The target is a MazF family transcriptional regulator from an unclassified Candidatus Altiarchaeales archaeon, and the sequence shown may be a single domain of it.

Target sequence: MSTDYMQKDILLVKFPFTDFQGFKKRPVIVISNDEYNSKTLDLVVCAITSNLSYKDYSVLISNDDLDDGYLIKESLIKTSHIATISKRIVIKKIASLNDEKFKEVKENLRLLFKLSGADDKDTSQEGDD

The binder is a helical miniprotein of 63 residues, starting from this sequence: QEEEEEEEGLSDEEALIILRKALEEYKKTGDKEKFLRAFYKYYLYAPDYYDEIVELYKEGENL

Here is the predicted structure of the unmutated complex.
Amino acid sequence: MSTDYMQKDILLVKFPFTDFQGFKKRPVIVISNDEYNSKTLDLVVCAITSNLSYKDYSVLISNDDLDDGYLIKESLIKTSHIATISKRIVIKKIASLNDEKFKEVKENLRLLFKLSGADDKDTSQEGDD
Amino acid sequence: QEEEEEEEGLSDEEALIILRKALEEYKKTGDKEKFLRAFYKYYLYAPDYYDEIVELYKEGENL
Repeated sequence: MSTDYMQKDILLVKFPFTDFQGFKKRPVIVISNDEYNSKTLDLVVCAITSNLSYKDYSVLISNDDLDDGYLIKESLIKTSHIATISKRIVIKKIASLNDEKFKEVKENLRLLFKLSGADDKDTSQEGDD
Repeated sequence: QEEEEEEEGLSDEEALIILRKALEEYKKTGDKEKFLRAFYKYYLYAPDYYDEIVELYKEGENL
């Protein structure tokens, strides 16, 4: 049981729903932080697709973006396609994304969720005093 | 005992055999597009052999 999946790992997972004869095995990237990853039986992930026509909230990745492993096809991380998965459905780690490209993933997530007190409430505006 | 479900489609070993044959056919015919289509279709079917599949793919790319 290799249970030390880390943030930025690209994993192949076996999805239980069967469009049988299609791709049941799907790549995902771990977005949950490593404290969460080490303490739970779950991972929070984004879906990865090789359909490059998908555009919104997606990050293009190729082999130049990997610290480890290999991607046969250039792919998109769909940052709006978030799921919690059990570690039990992970088949294999196939790659790990580098920090520079993962910053794009984090920025997409930040924008998707409007994370930041500054965007909705400017602290300098509170100084209006 | 619960055997792994074989009815879920192509086994890892069957997919690997398909990809090995695709490389050998490419070596014989020079049909790179057929080689690429085979790999793009099946490269995720055999996760236990993913590293070997990557090496086969790289070999075909260098032909």

The site combines strands and loops. The target's strands present hydrophobic Leu12, Pro27, Ile91 and Ile94, flanked by positively charged Lys25 and Lys92, and an adjoining loop presents Tyr70, Ile72 and Lys73. The binder covers this surface mainly with helices 2 and 3 and the loop between them. All structures and effects described here come from computer modelling, and real binding may differ.

Each mutant is made from the current lead, initially the starting design, and compared with it. Mutated residues always belong to the binder.

## Mutant 1: positions 47 and 54

Pro47 goes to Val and Val54 to Leu. The loop proline rests against the target's Leu12, Lys25 and Ile91, while the valine, in helix 3, meets the target's Tyr70 and Ile72. Predicted binding is sharply reduced. The model cannot place the mutant reliably, so its contacts are unknown. Branching may suit the loop poorly, or leucine may be too long for its spot.

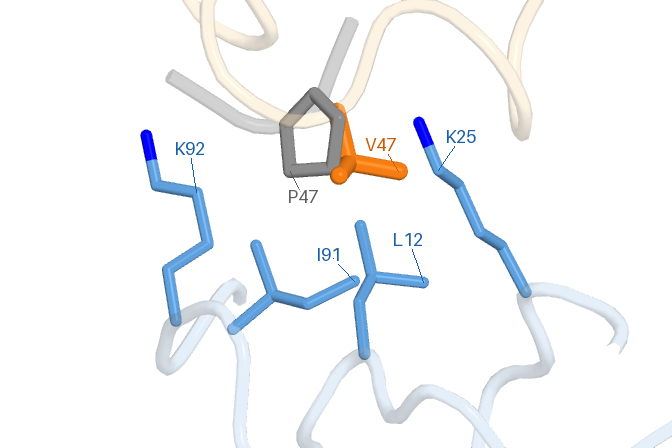
Pro47 to Val near the target's Leu12, Lys25, Ile91 and Lys92, with the old side chain gray, the new one orange and target residues blue. Here and below, any dashes link polar atoms that lie close in one sampled model; the text follows the consensus of the predictions, so the two can differ.

## Mutant 2: positions 8 and 47

Glu8 to Gln alters an N-terminal loop residue with no lasting target contact, and Pro47 to Ile replaces the ring beside the target's Leu12, Lys25 and Ile91. The mutant comes out behind in the prediction, again with an uncertain placement. Both mutants so far put a beta-branched residue at 47, which suggests a poor fit there, though neither tests it alone.

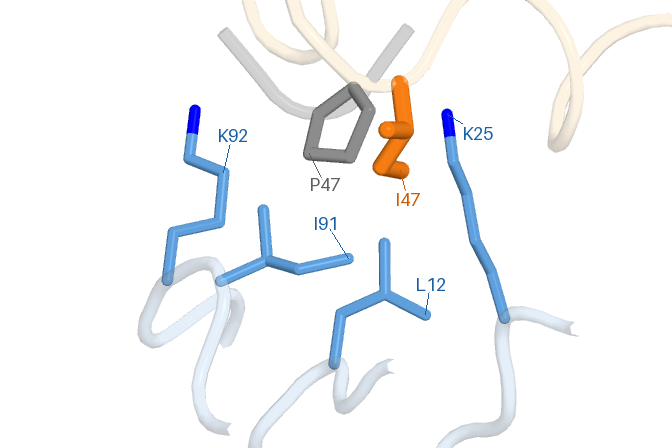
Pro47 to Ile, with the target's Leu12, Lys25, Ile91 and Lys92.

## Mutant 3: positions 54 and 57

Val54 to Ala and Tyr57 to Gln change two helix 3 residues that both lie against the target's Tyr70 and Ile72. Predicted affinity decreases steeply, and no dependable binding arrangement emerges. Shrinking one side chain and making the other polar probably strips too much cover from this hydrophobic patch.

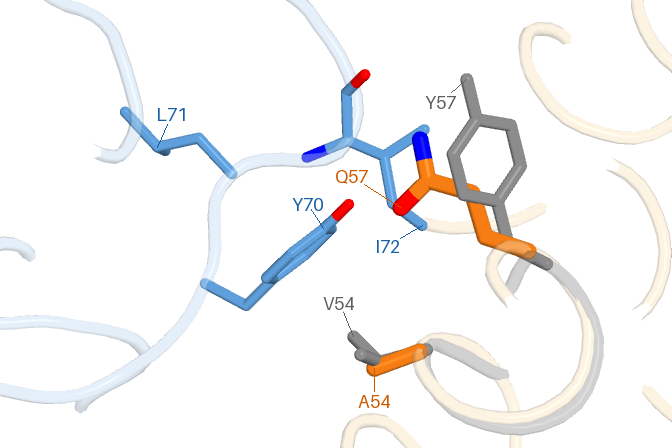
Val54 to Ala and Tyr57 to Gln, overlaid on the earlier design's pose, with the target's Tyr70, Leu71 and Ile72.

## Mutant 4: position 39

Phe39 to Leu changes a helix 2 residue that makes no consistent contact with the target. The mutation is predicted to impair binding, and the mutant's position on the target is uncertain. Contacts offer no explanation, although altered packing within the binder is possible.

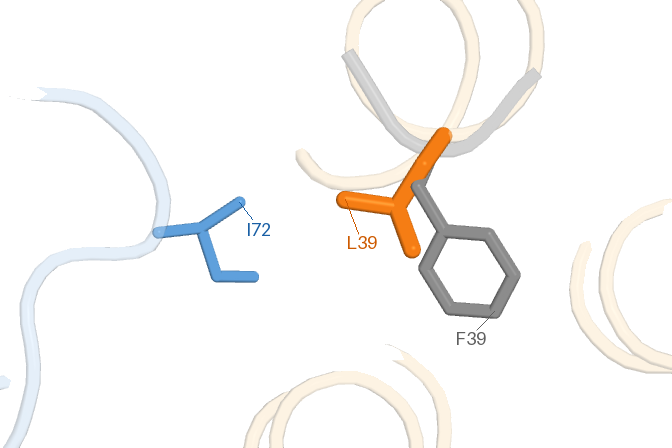
Phe39 to Leu, with the target's Ile72.

## Mutant 5: positions 45 and 47

Tyr45 goes to Ala and Pro47 to Gly. The tyrosine, in helix 2, hydrogen-bonds through its backbone to the target's Lys25, and the proline sits on the target's Leu12, Lys25 and Ile91. Predicted binding is improved, and this mutant becomes the current lead.

Ala45 keeps the hydrogen bond, which needs no aromatic ring, while Gly47 only grazes the proline's former partners and the target's Lys92. The binder's Tyr50 trades contact with the target's Lys92 for Ile72, and its Leu44 leaves the target's Leu12. Less bulk and a more flexible loop may let the helices settle better, but the two mutations share the credit.

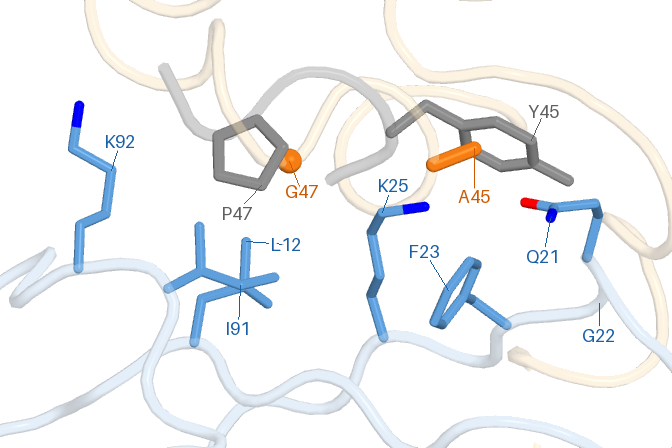
Tyr45 to Ala and Pro47 to Gly, with target residues including Leu12, Phe23, Lys25, Ile91 and Lys92.

## Mutant 6: positions 44 and 53

Leu44 to Gln replaces the helix 2 contact with the target's Pro27, and Ile53 to Met replaces a helix 3 residue that just reaches the target's Ile72. Predicted binding is essentially unchanged, so the current lead stays.

Gln44 still lies against Pro27, suggesting that a neutral polar residue can serve here. Met53 engages Ile72 as the binder's Tyr50 and Val54 lose it, and the backbone of the binder's Leu10 gains a hydrogen bond to the target's Lys25. Gains and losses may cancel.

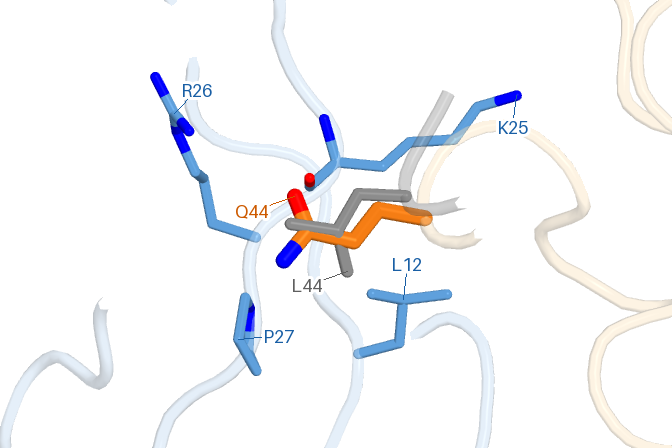
Leu44 to Gln, with the target's Leu12, Lys25, Arg26 and Pro27.

## Mutant 7: position 50

Tyr50 to Leu changes a helix 3 residue that hydrogen-bonds to the backbone of the target's Tyr70 and contacts the target's Ile72 and Ile94. The mutant is far inferior by the score and is dropped. Leu50 retains only Ile94. This single mutation suggests that hydrophobicity is not enough: tyrosine can span strand and loop and fix its hydroxyl on the target's backbone.

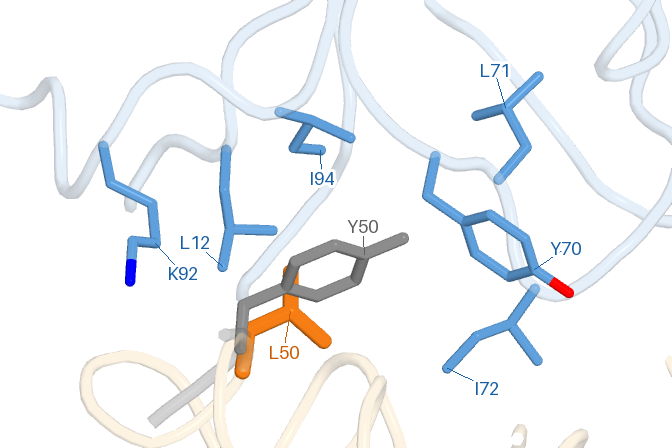
Tyr50 to Leu, with the target's Leu12, Tyr70, Leu71, Ile72, Lys92 and Ile94.

## Mutant 8: positions 44 and 48

Leu44 to Phe enlarges the residue on the target's Pro27, and Asp48 to Phe replaces a loop residue that brushes the target's Ile91 and Lys92. The prediction puts the mutant about level with the current lead, which is kept. Phe44 also reaches the target's Leu12, and Phe48 makes a backbone hydrogen bond with Lys92, while the binder's Tyr50 slips off the target's Ile72. The rings apparently fit without adding any net benefit.

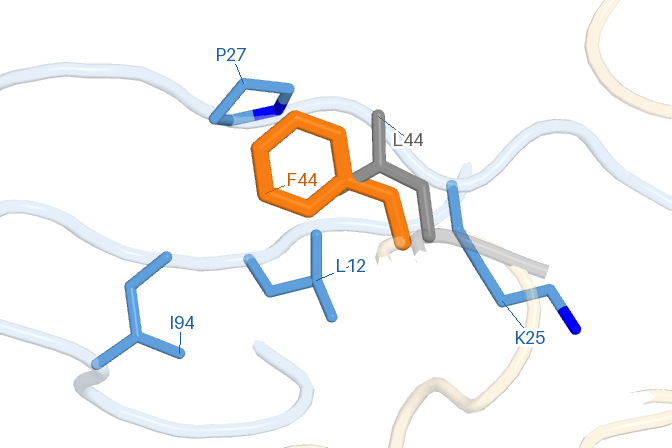
Leu44 to Phe, with the target's Leu12, Lys25, Pro27 and Ile94.

## Mutant 9: positions 8 and 47

Glu8, now lightly touching the target's Phe17 and Lys24, goes to Val. Gly47, which skims the target's Leu12, Lys25, Ile91 and Lys92, goes to Met. Predicted affinity decreases greatly.

Val8 makes no lasting contact, and Met47 presses on Leu12. The binder's Phe39 gains the target's Ile72, but its Leu44 loses the target's Pro27. As with valine and isoleucine, bulk at 47 may disturb how the binder sits, though Glu8 is again mutated alongside it.

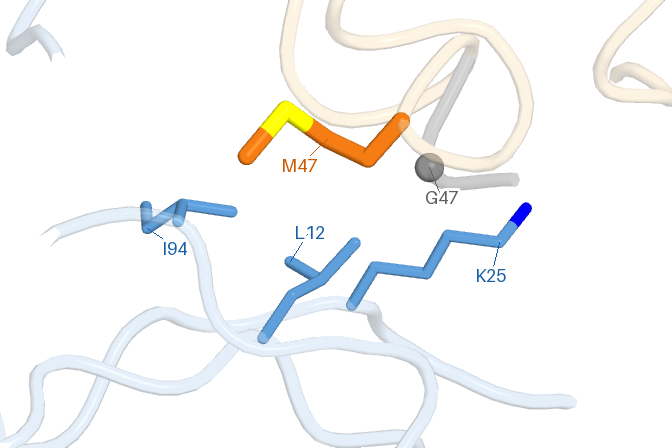
Gly47 to Met, with the target's Leu12, Lys25 and Ile94.

## Mutant 10: positions 4 and 51

Glu4 to Asp shortens an N-terminal residue with no regular partner, and Asp51 to Glu lengthens the helix 3 residue that forms a salt bridge with the target's Lys92. Predicted affinity holds steady, and neither mutation is adopted. Glu51 keeps the bridge and lies along the lysine, while Asp4 only grazes the target's Thr49 and Asn51. Either acid seems able to pair with this flexible lysine.

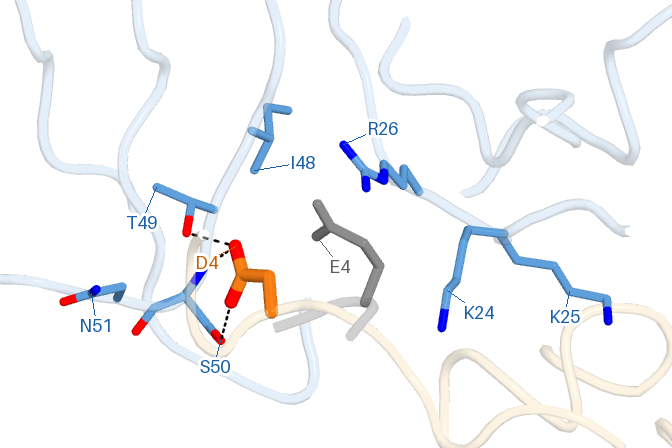
Glu4 to Asp, with target residues including Lys24, Lys25, Thr49 and Asn51.

## Mutant 11: positions 4 and 40

Glu4 to Asp, at the same unengaged position, is paired with Tyr40 to His, where the helix 2 tyrosine leans on the target's Ile72 and Lys73. The mutant ties with the current lead in the prediction and is not retained. His40 keeps only Lys73, and Asp4 faintly touches the target's Lys24. Other binder residues still cover Ile72, which may explain why a smaller ring suffices.

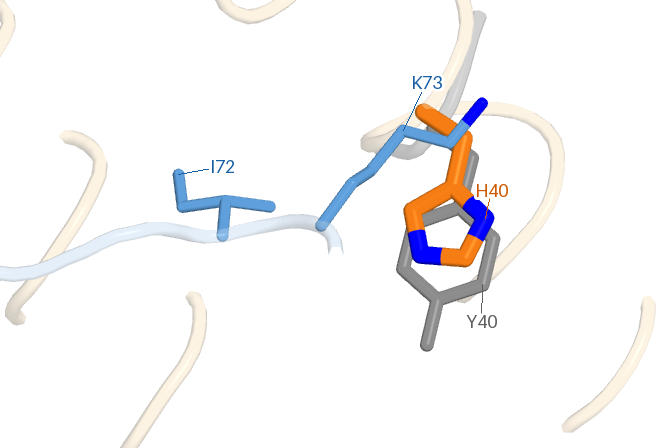
Tyr40 to His, with the target's Ile72 and Lys73.

## Mutant 12: positions 43 and 44

Tyr43 to Val and Leu44 to Asp change helix 2 neighbors, the first in contact with the target's Ile72 and Lys73 and the second with its Pro27. Together they are predicted to impair binding.

Val43 keeps both partners. Asp44 abandons Pro27 for a salt bridge with Lys73, and the binder's Tyr50 loses Ile72. The bridge may not repay placing a charge beside a hydrophobic surface, though the smaller residue at 43 could also contribute.

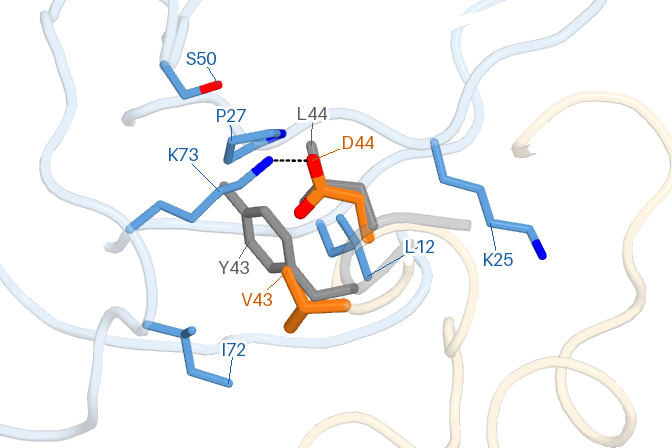
Tyr43 to Val and Leu44 to Asp, with target residues including Leu12, Pro27, Ile72 and Lys73.

## Mutant 13: position 25

Glu25 to Ser changes a helix 1 residue away from the interface. Predicted binding is unchanged, and the current lead stands. Serine makes no target contact either, which probably accounts for the indifference.

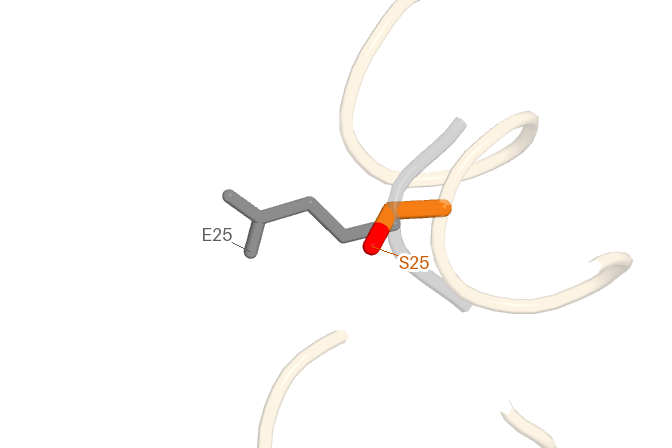
Glu25 to Ser, with no target residue near enough to be drawn.

## Mutant 14: positions 8 and 57

Glu8 to Met replaces a light contact with the target's Phe17 and Lys24, and Tyr57 to Val removes a ring lying on the target's Tyr70 and Ile72. The mutant comes out far behind in the prediction.

Met8 settles against Phe17 and the binder's Tyr50 regains the target's Lys92, but Val57 scarcely reaches the tyrosine's partners. Taken with the earlier glutamine, this suggests that 57 needs a large ring, although both tests include a second mutation.

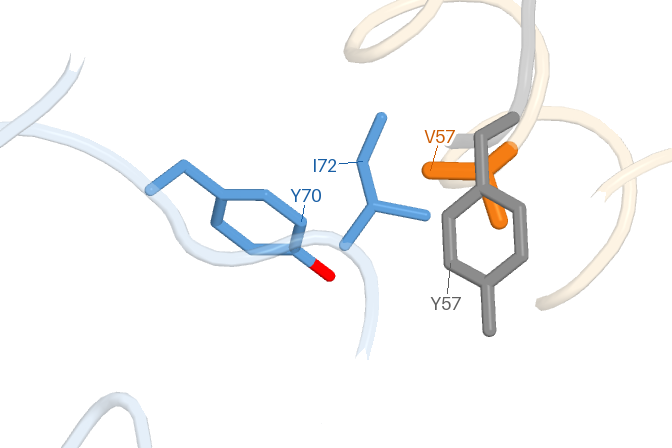
Tyr57 to Val, with the target's Tyr70 and Ile72.

## Mutant 15: positions 4 and 44

Glu4 to Tyr changes a residue with no stable contact, and Leu44 to Asp replaces the side chain on the target's Pro27. Predicted binding is heavily reduced, and the model finds no trustworthy placement. Aspartate at 44 now appears in two setbacks with different partners, making it the likelier cause, though Tyr4 may add to the loss.

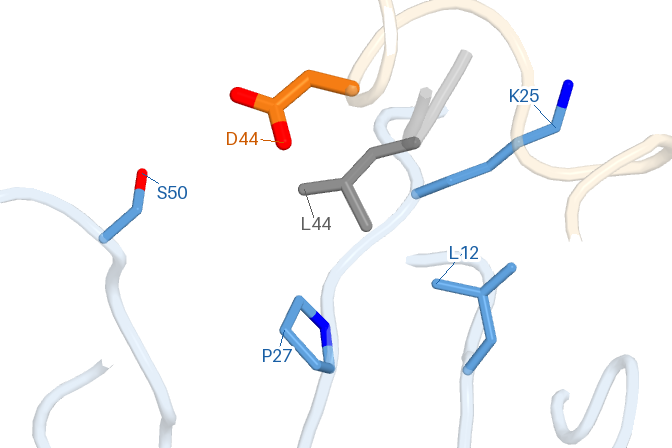
Leu44 to Asp, with the target's Leu12, Lys25, Pro27 and Ser50.

## Mutant 16: positions 44 and 45

Leu44, on the target's Pro27, goes to Met, and Ala45, whose backbone bonds to the target's Lys25, goes to Leu. By the score, the mutant is greatly inferior.

Met44 contacts both Pro27 and the target's Leu12, Leu45 keeps the hydrogen bond, and the binder's Tyr50 picks up the target's Lys92. These contacts do not explain the loss. Since 44 accepts glutamine and phenylalanine, renewed bulk at 45 is the stronger suspect.

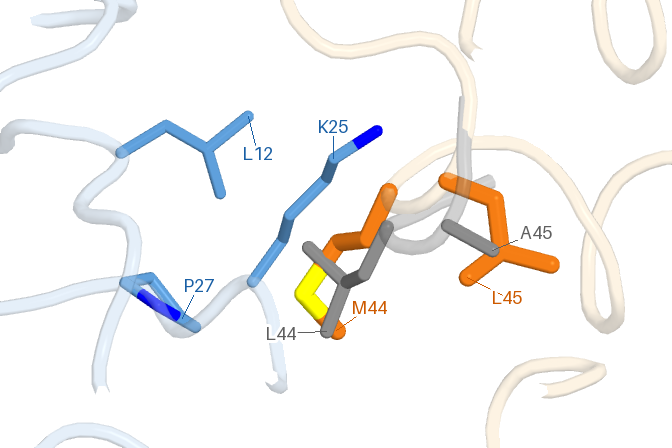
Leu44 to Met and Ala45 to Leu, with the target's Leu12, Lys25 and Pro27.

## Mutant 17: position 39

Phe39 to Leu is tried again, now alongside Ala45 and Gly47, with the phenylalanine still lacking a regular target contact. Predicted affinity increases, making this mutant the current lead.

Leu39 just reaches the target's Ile72, while the binder's Tyr57 loses that contact, changes too modest to explain the gain. The same mutation is unfavorable in the starting design, so its effect appears to depend on positions 45 and 47, perhaps through how the helices fit together.

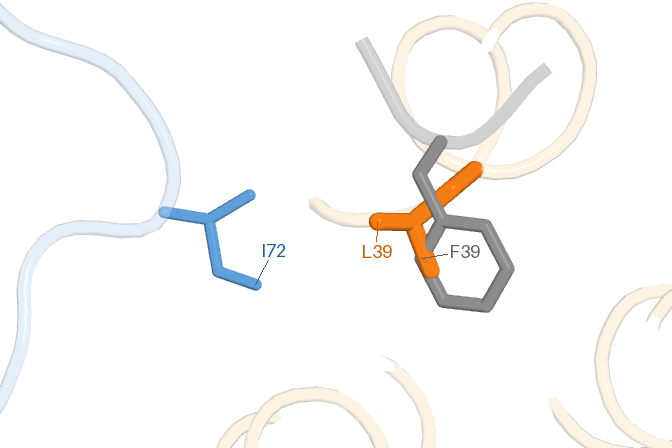
Phe39 to Leu, with the target's Ile72.

## Mutant 18: positions 45 and 54

Ala45 to Asp changes the residue whose backbone bonds to the target's Lys25, and Val54 to Tyr enlarges a contact with the target's Tyr70 and Ile72. The pair is predicted to impair binding severely, leaving no reliable placement. Tyrosine may crowd the target's loop, or aspartate may unsettle helix 2; the two effects cannot be separated.

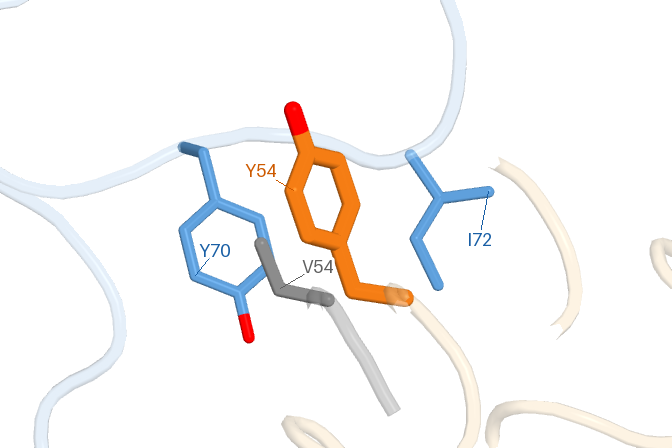
Val54 to Tyr, with the target's Tyr70 and Ile72.

## Mutant 19: positions 38 and 53

Ala38 to Ile enlarges a helix 2 residue with no consistent target contact, and Ile53 to Ala trims one that now rests on the target's Ile72. The mutant comes out ahead in the prediction, and both mutations are kept.

Ile38 stays clear of the target, and Ala53 only brushes Ile72. The binder's Tyr57 recovers its hold on Ile72 as Tyr50 gives up packing there. Alanine may make room around the target's loop, or isoleucine may firm up the binder's fold, but neither is tested alone.

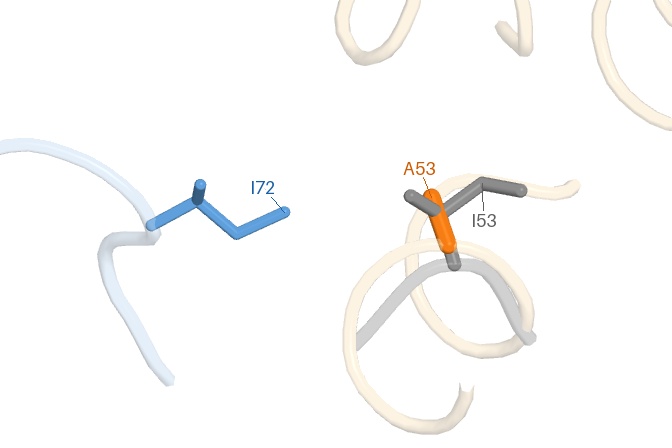
Ile53 to Ala, with the target's Ile72.

## The resulting design

Mutant 19 is the best design overall, carrying Ala38 to Ile, Phe39 to Leu, Tyr45 to Ala, Pro47 to Gly and Ile53 to Ala. It is far superior to the starting design by the score, and its interface is modelled with confidence.

Final sequence: QEEEEEEEGLSDEEALIILRKALEEYKKTGDKEKFLRILYKYYLAAGDYYDEAVELYKEGENL

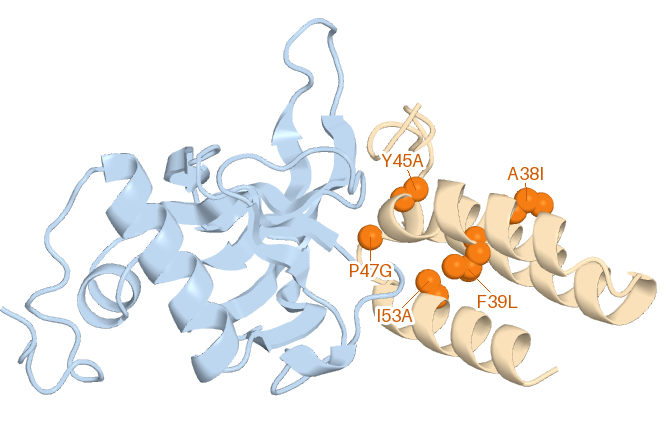
The final complex, with the target pale blue, the binder pale orange and side chains that differ from the start as orange spheres.

## What this target wants

The predictions favor hydrophobic and aromatic cover for the target's Tyr70 and Ile72. The binder's Val54 and Tyr57 meet both, while its Leu39, Tyr40 and Tyr43 adjoin Ile72. The clearest requirement is the binder's Tyr50, which contacts the target's Ile94 and finally hydrogen-bonds to the backbone of both Tyr70 and Ile72. A compact valine at 54 and a large ring at 57 also look important, though all their replacements come in pairs.

Near the target's strands, the predictions favor small residues at binder positions 45 and 47, and an uncharged one at 44 against the target's Pro27. Leucine at 39 helps only once 45 and 47 are small, and Ile38 with Ala53 helps as a pair. Acids accompany the flanking lysines: the binder's Asp12 pairs with the target's Lys25, and Asp or Glu at 51 with its Lys92. Binder positions 25, 40 and 48 tolerate the substitutions tried.

The predictions argue against leucine at binder position 50, resizing 54, shrinking 57, aspartate at 44, and bulky side chains at 45 or 47. Added contacts are a poor guide by themselves, since several mutants gain them while predicted binding stays level or falls.